The target is the transcription regulator PadR N-terminal domain-containing protein from Oscillospiraceae: MNVLIERRRPMRSAEITKKIPLELLCIRLLEERDMYGYEMVQEIRKRSEGLLELNITTLYLALKRLNEHGYVSMYYSDAEAARERSRIYYHLEETVGEYKQKLKEEYERVTLGVRRFLEFGQP

We start from this nanobody, numbered sequentially along its chain: QLQLVESGGGLVQAGGSLRLSCTASGSTNNMGWFRQGPGKEREFVAVIMIRDDITYYVDSVKGRFTISRDNAKNTLYLQMNSLKSEDTAVYYCAASKDIFDFQMDYWGKGTRVTVSS

Structure prediction before any mutation:
Amino acid sequence: MNVLIERRRPMRSAEITKKIPLELLCIRLLEERDMYGYEMVQEIRKRSEGLLELNITTLYLALKRLNEHGYVSMYYSDAEAARERSRIYYHLEETVGEYKQKLKEEYERVTLGVRRFLEFGQP
Amino acid sequence: QLQLVESGGGLVQAGGSLRLSCTASGSTNNMGWFRQGPGKEREFVAVIMIRDDITYYVDSVKGRFTISRDNAKNTLYLQMNSLKSEDTAVYYCAASKDIFDFQMDYWGKGTRVTVSS
């Protein structure tokens, strides 16, 4: 909808979630097995005990970035050949290792920085 | 029932271009183009999230094909440039019942694209 309007108002839970390294979460899930997009949203919510509630659009943008850089590929499961519903699945490529480490280090650095700011001058 | 009607297929020489159209009889959510070549399984070609204009392409068509949508006309397009013989297939328009993924519940009858070398 109106992205400009959203950026003017106080931070919502969704805006705080935008600072979460979603690509890192996607990589972590796909290390276990191939998944489809909505499945990944559900797993993130479940494993975070409801603290990370992502809309599907936000997840797809993270997956799109991973795909454009060659770290995630996609394939279509044919419903006519399987009894399961046809879906687009995401697969993690072996080349992701260095990028995953970079994302982890960036997240850790930002998290530490925020903590030091909030604890400034406190006992 | 949502109806999807494809058009624009035909015979074209390698290196040429075609534009496929798919008109939906009503409002749609996520949509895409799929294809099935001779003796092959059906594969996705390109998909689009209608509300956010987020697009995905199979690697073999990146840079050559462009998916787009005209919401006022309920029409999905696939611009196909630099066509190759391996692009020969029946192309299907598909649409999802919801916005959560690219699970395609509605399918058109297909339009044939033949690329001659």

Every structure and binding effect here is computed, and none has been measured.

Our first swap is T55I, and this variant is predicted to be about as effective a binder as the start. In the binder's CDR2 region, T55 hydrogen bonds to target K64 through both backbone and side chain. Isoleucine has no hydroxyl and only grazes that lysine, so those bonds seem dispensable, or are offset as binder I54 gains contact with target Y60 and binder Y56 bonds to target Y90. The start remains our reference, the best design so far, on which each variant is built.

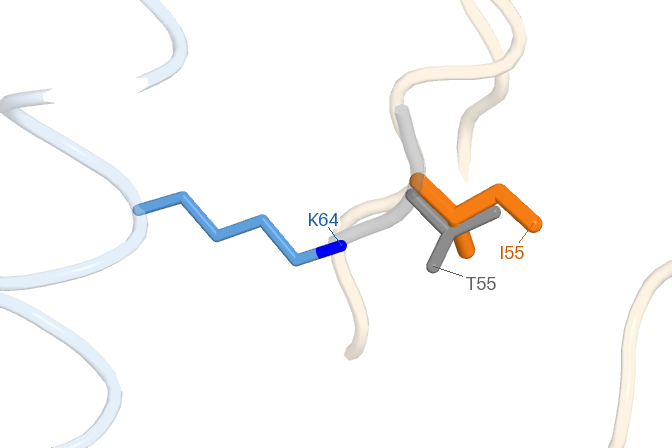
T55I beside target K64, with the old side chain gray, the new one orange and the target blue. Throughout, dashed lines are the polar contacts of just the one model drawn; the text counts only contacts that most of the models share.

Following D52T, the nanobody is expected to bind about as strongly as before. Binder D52, in CDR2, rests against target T57 and hydrogen bonds to it. Threonine keeps the contact without the bond, suggesting that neither the bond nor the negative charge matters much. We keep the reference.

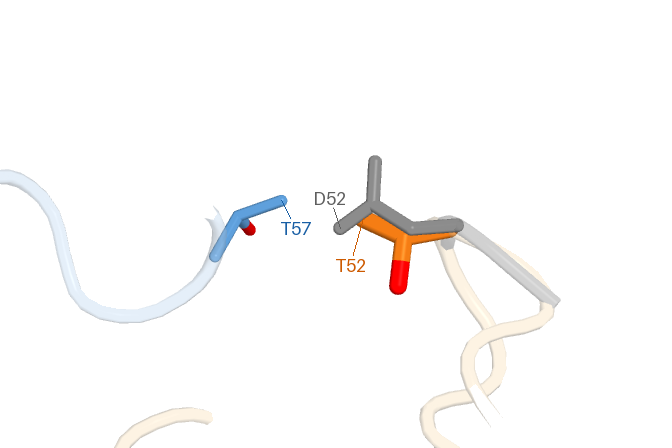
D52T beside target T57.

Introduced together, I54L+F100Y+D105E give a predicted affinity that is essentially conserved. Binder residue 54 trades target L61 for Y60 and K64. In CDR3, the new tyrosine behaves like the phenylalanine, lying against target Y38 with its backbone bonded to target Y60. The longer glutamate at 105 loses the salt bridge to target R85. These effects may be small or may cancel, and the reference stands.

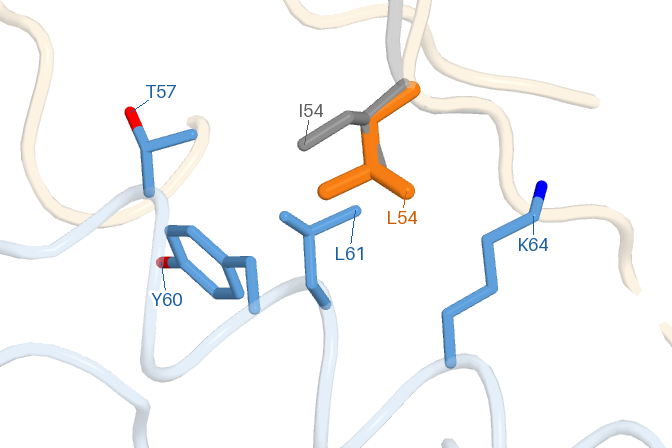
I54L among target T57, Y60, L61 and K64.

Given M49L+I54F+Y56R, modelled binding drops sharply. In the reference, binder M49 and I54 lean on Y60 and L61 of a target helix, while binder Y56 lies against target Y60, K64 and M74 and bonds to the Y60 backbone. The variant cannot be placed reliably. Trading an aromatic ring for a positive charge beside target K64 is a plausible cause, though the other swaps may share the blame.

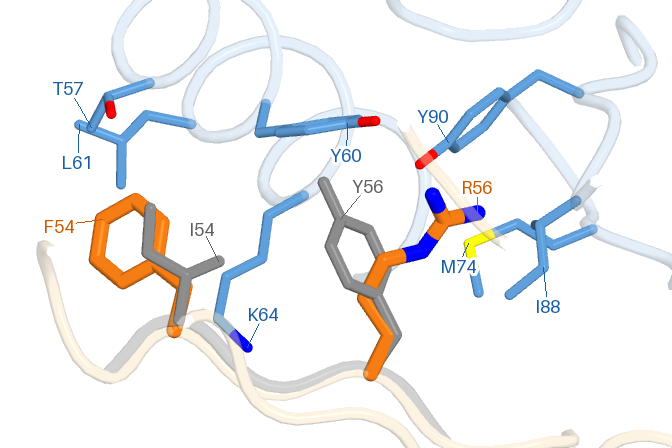
I54F+Y56R, laid onto the earlier pose, near target Y60, L61, K64 and M74.

Our model suggests that T55Q+F100M+D105S hardly affects recognition of the target. Binder Q55 only brushes target K64. The flexible methionine at 100 preserves the phenylalanine's contacts and also reaches target I56, while serine at 105 replaces the salt bridge to target R85 with a hydrogen bond. Position 100 apparently does not need a ring. None of these swaps is carried forward.

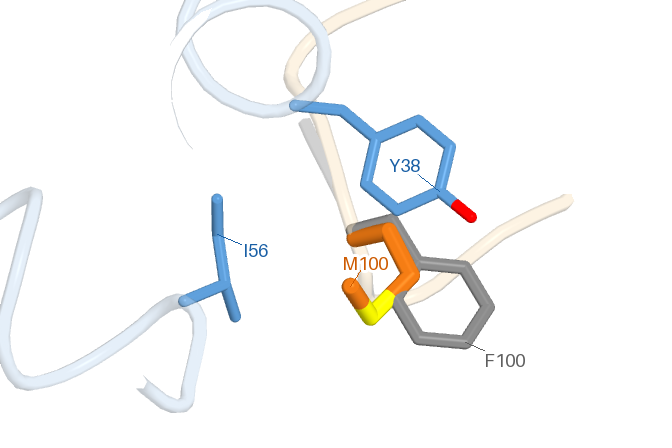
F100M beside target Y38 and I56.

On the next prediction, I99F+F100N+F102G would make binding much stronger. Binder F102 lies against target Y60 and I88; glycine gives that up and bonds through its backbone to target Y76. Binder N100 still meets target Y38 but loses the backbone bond to Y60, and residue 99 goes from skimming target I56 to skimming Y60.

The whole pose shifts. Binder Y56 leaves target Y60 and gains N67 and I88. Binder D101, already paired with target R87, now also hydrogen bonds to target Y60 and the backbone of G37, Y38 and I88. Removing a bulky ring may let CDR3 settle closer, but we cannot credit any one swap. This variant becomes the reference.

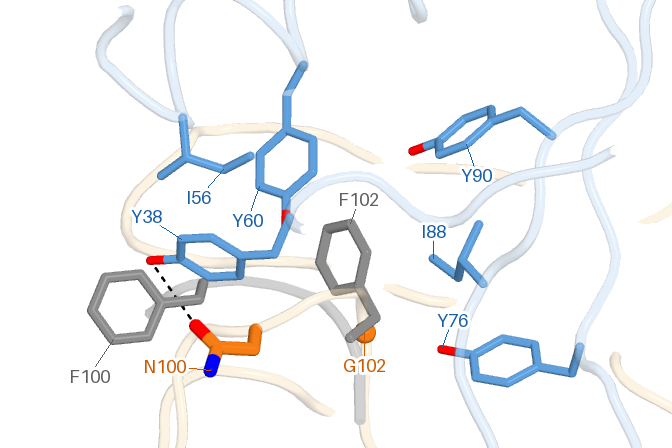
F100N+F102G with target Y38, Y60, Y76 and I88.

As a variant of that reference, Q103N is predicted to be a far weaker binder. Both amides contact target R85, and asparagine is just one methylene shorter. Yet binder Y56 loses its contact with target I88 and its bond to Y90, and binder D101 no longer nestles against target R87. Binder V47 does reach target I88, but the shortening seems to unsettle the fit well beyond CDR3.

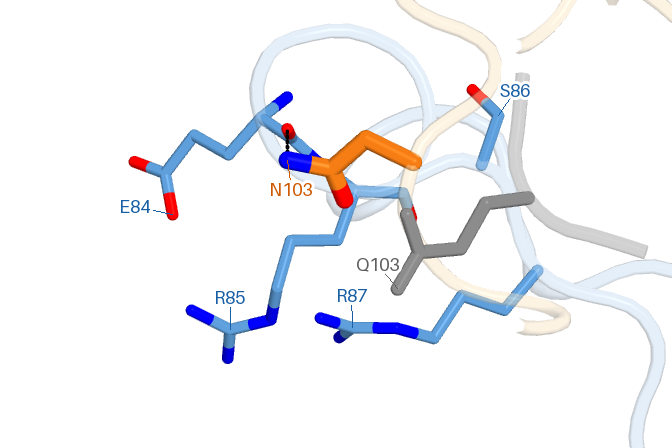
Q103N near target R85, S86 and R87, with the old binder laid onto the new pose.

Following M49V+Y56V+D101L, the nanobody is expected to bind far more weakly. No dependable complex emerges, so consider what is removed. Valine is shorter than the methionine that reaches target Y60, and much smaller than the tyrosine that spans target K64, N67, M74, I88 and Y90. Leucine cannot reproduce aspartate's side-chain hydrogen bonds or its salt bridge to target R87. Any of these losses could matter.

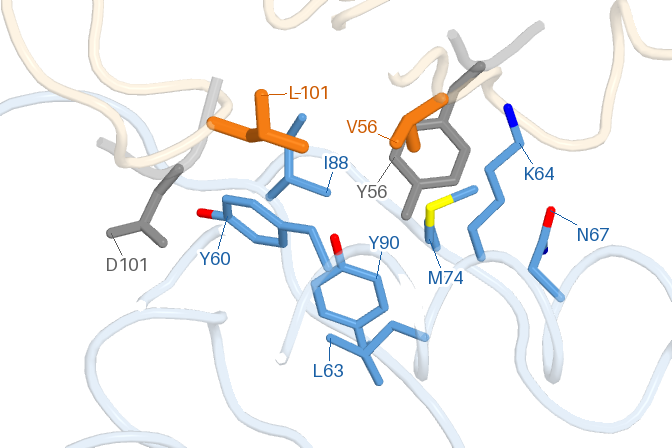
Y56V+D101L with target Y60, K64, N67, M74, I88 and Y90.

Introduced into the binder, R51A+D52A+T55I give an improved computed affinity. Binder R51 only skirts the target, and its replacement makes no lasting contact. Alanine at 52 gives up the bond to target T57 and the contact with Y60, while binder I55 keeps the backbone bond to target K64. The contacts don't explain the gain; perhaps trimming charged side chains lowers the cost of shedding water. We carry all three swaps into the reference.

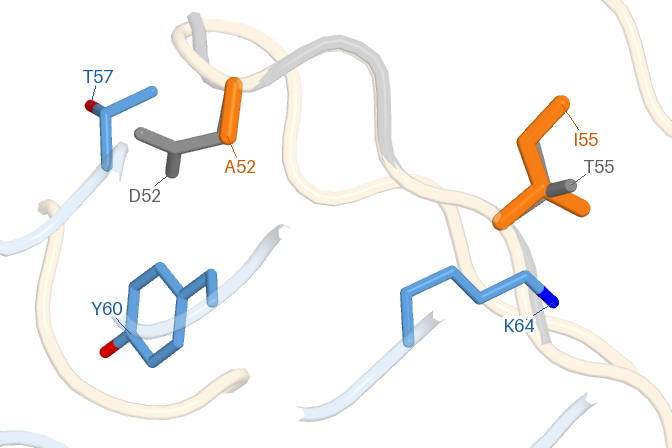
D52A+T55I beside target T57, Y60 and K64.

Given I54L+Y56W+D101I, predicted binding falls steeply. The pose moves: binder L54 lacks the contact with target K64, and the tryptophan spreads along the target helix but loses target I88 and the bond to Y90. Isoleucine at 101 holds only target Y60, abandoning Y36, G37, Y38, R87 and I88. Binder G102 also lets go of target Y76. Losing the carboxylate looks costly, although the larger ring could also drive the shift.

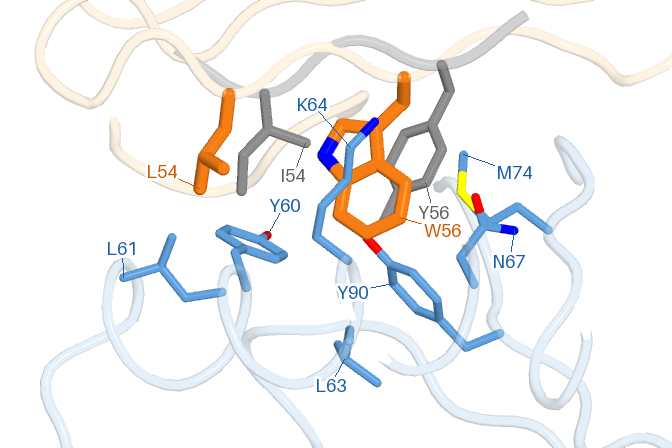
I54L+Y56W among target Y60, L61, K64, N67, M74 and Y90.

Our model suggests that Q103N, now made in the current reference, greatly hinders recognition. Here the glutamine lies against target R87, whereas asparagine turns to R85 and bonds to the S86 backbone. Meanwhile binder I55 loses its bond to target K64, and binder F99 comes away from target Y60. A new local hydrogen bond apparently does not pay for disturbances elsewhere.

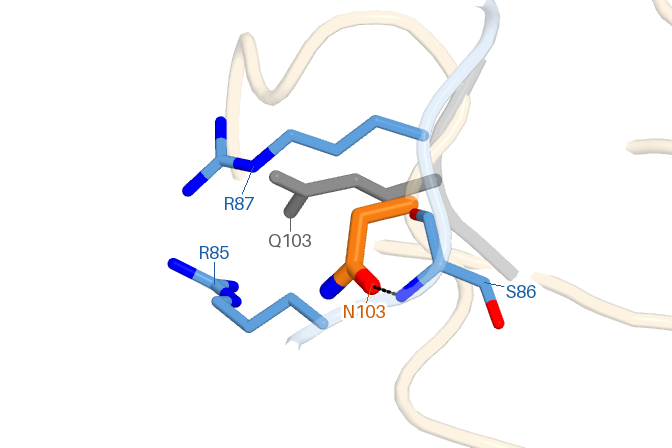
Q103N beside target R85, S86 and R87.

By prediction, D98A+F99G+Q103D would make binding weaker. Binder position 98 has no stable partner either way. Glycine at 99 removes the ring that covers target I56 and Y60, while aspartate at 103 forms salt bridges with target R85 and R87. An acid suits that basic loop, but the lost ring, a floppier CDR3 or the shorter reach at 103 may outweigh it.

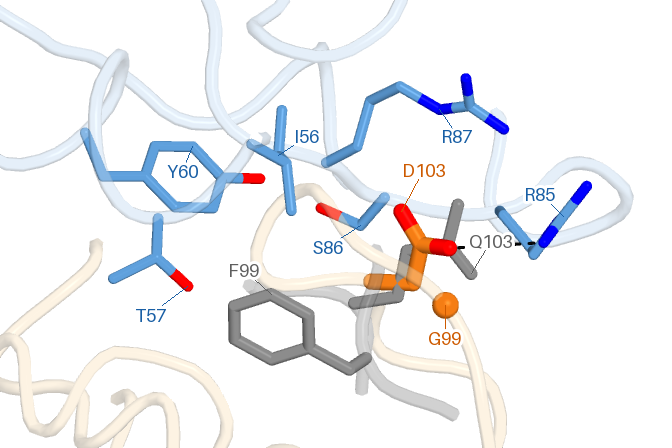
F99G+Q103D with target I56, Y60, R85 and R87.

The variant N100Y+G102I+Q103T is modelled as a much weaker binder. In the reference, binder N100 scarcely meets target Y60, the G102 backbone bonds to target Y76, and Q103 rests on target R87. The variant finds no convincing placement. A branched side chain at 102 could crowd the close approach that glycine allows, though that swap is not tested alone.

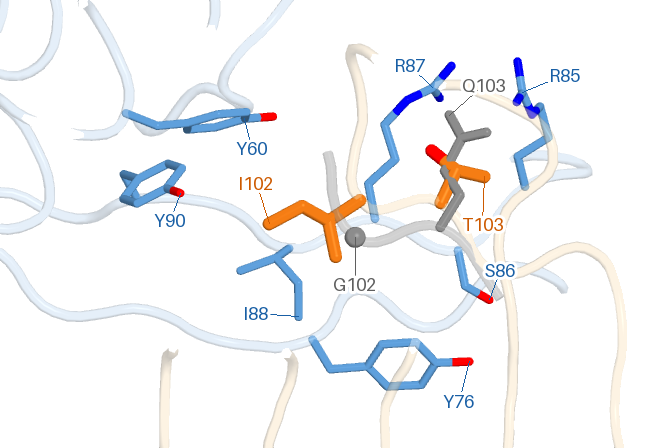
G102I+Q103T near target Y60, Y76, R85, R87 and I88.

Following T28V, the nanobody is predicted to bind more strongly. This CDR1 swap replaces a hydroxyl with a methyl group, and neither residue has a persistent contact with the target. The contacts therefore offer no explanation, and an indirect effect on loop shape is only a guess. V28 joins the reference.

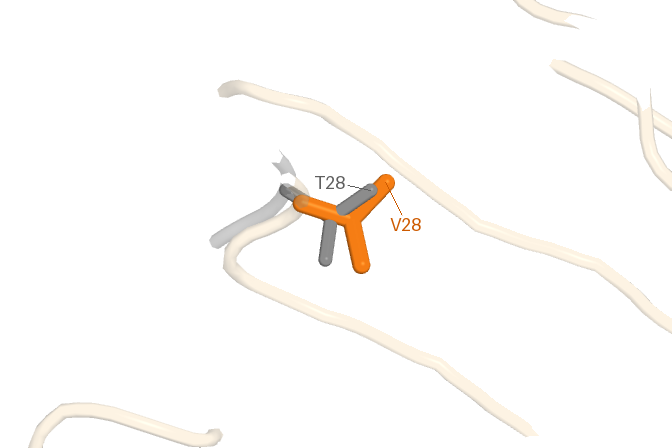
T28V, with no target residue close enough to be drawn.

Introduced into this reference, V47L+F99Y+D101S give a severely compromised predicted affinity. Beforehand, the binder's framework residue V47 touches target Y76 and its F99 touches target Y60; afterwards, the arrangement is too uncertain to read. The first two swaps are fairly conservative, so suspicion falls on serine, which lacks aspartate's reach and its charge for target R87. That remains an inference.

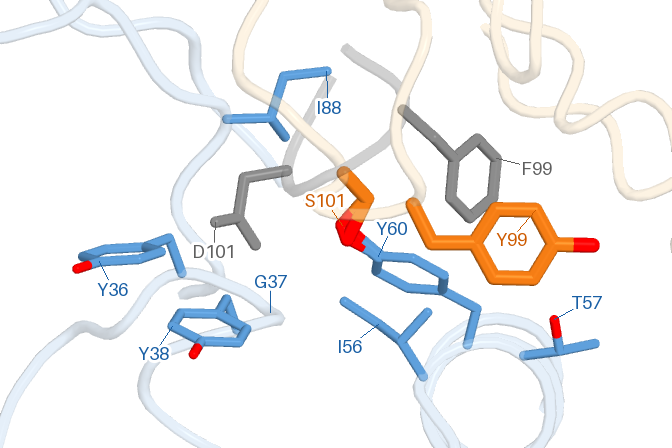
F99Y+D101S among target Y36, G37, Y38, Y60 and I88.

Given I55L+D98T+G102K, computed binding drops a long way. The reference uses the backbones of binder I55 and G102 to bond to target K64 and Y76 respectively, while binder D98 just brushes target R85. The variant yields no trustworthy pose. Lysine plausibly brings both bulk and an unwelcome positive charge near target R85 and R87, though the other swaps may contribute.

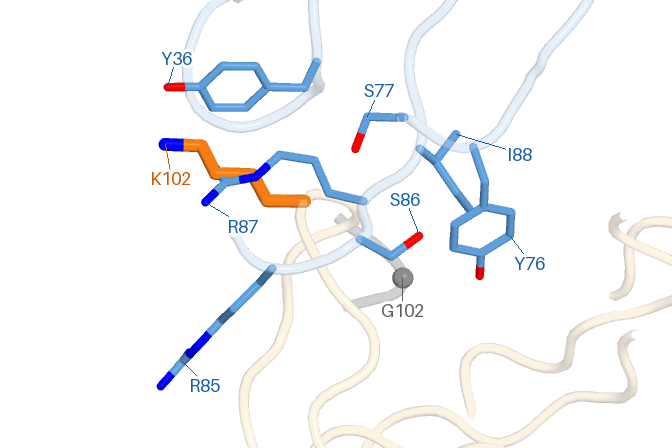
G102K, laid onto the earlier pose, near target Y76, R85, R87 and I88.

The best design overall carries T28V+R51A+D52A+T55I+I99F+F100N+F102G and is predicted, with a confidently modelled interface, to bind far better than the start: QLQLVESGGGLVQAGGSLRLSCTASGSVNNMGWFRQGPGKEREFVAVIMIAADIIYYVDSVKGRFTISRDNAKNTLYLQMNSLKSEDTAVYYCAASKDFNDGQMDYWGKGTRVTVSS

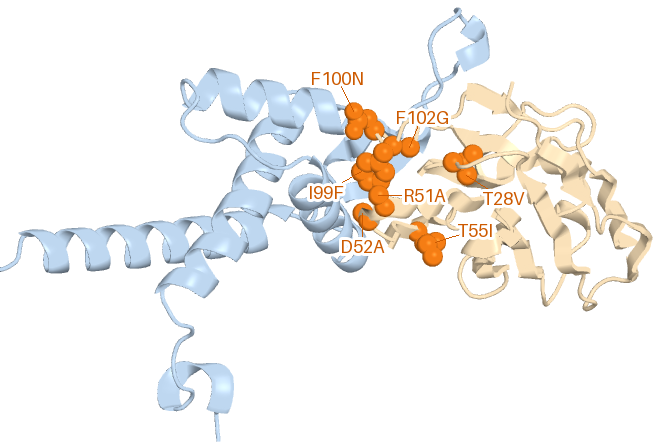
The whole final complex, with the target pale blue, the binder pale orange and the changed side chains as orange spheres.

So what does this target want? The predictions favor a CDR3 with aspartate at 101, bonding to the target backbone at G37 and Y38 and pairing with R87, followed by glycine at 102 against target Y76 and glutamine at 103 along the basic loop. They favor tyrosine at binder 56, bridging the target's helix and strands. Around these, hydrophobic binder residues 49, 54 and 99 cover target Y60, and binder F34, F44, V47 and M104 gather on target Y76. Binder R42 and D105 add salt bridges to target E80 and R85, though the latter seems dispensable in the early variants.

The predictions also favor valine at binder 28, and alanines at 51 and 52 together with isoleucine at 55, while position 100 appears tolerant. They clearly disfavor asparagine at 103. On the evidence of combined swaps only, they also argue against replacing binder Y56 or D101, stripping the ring from 99, or putting bulk back at 102.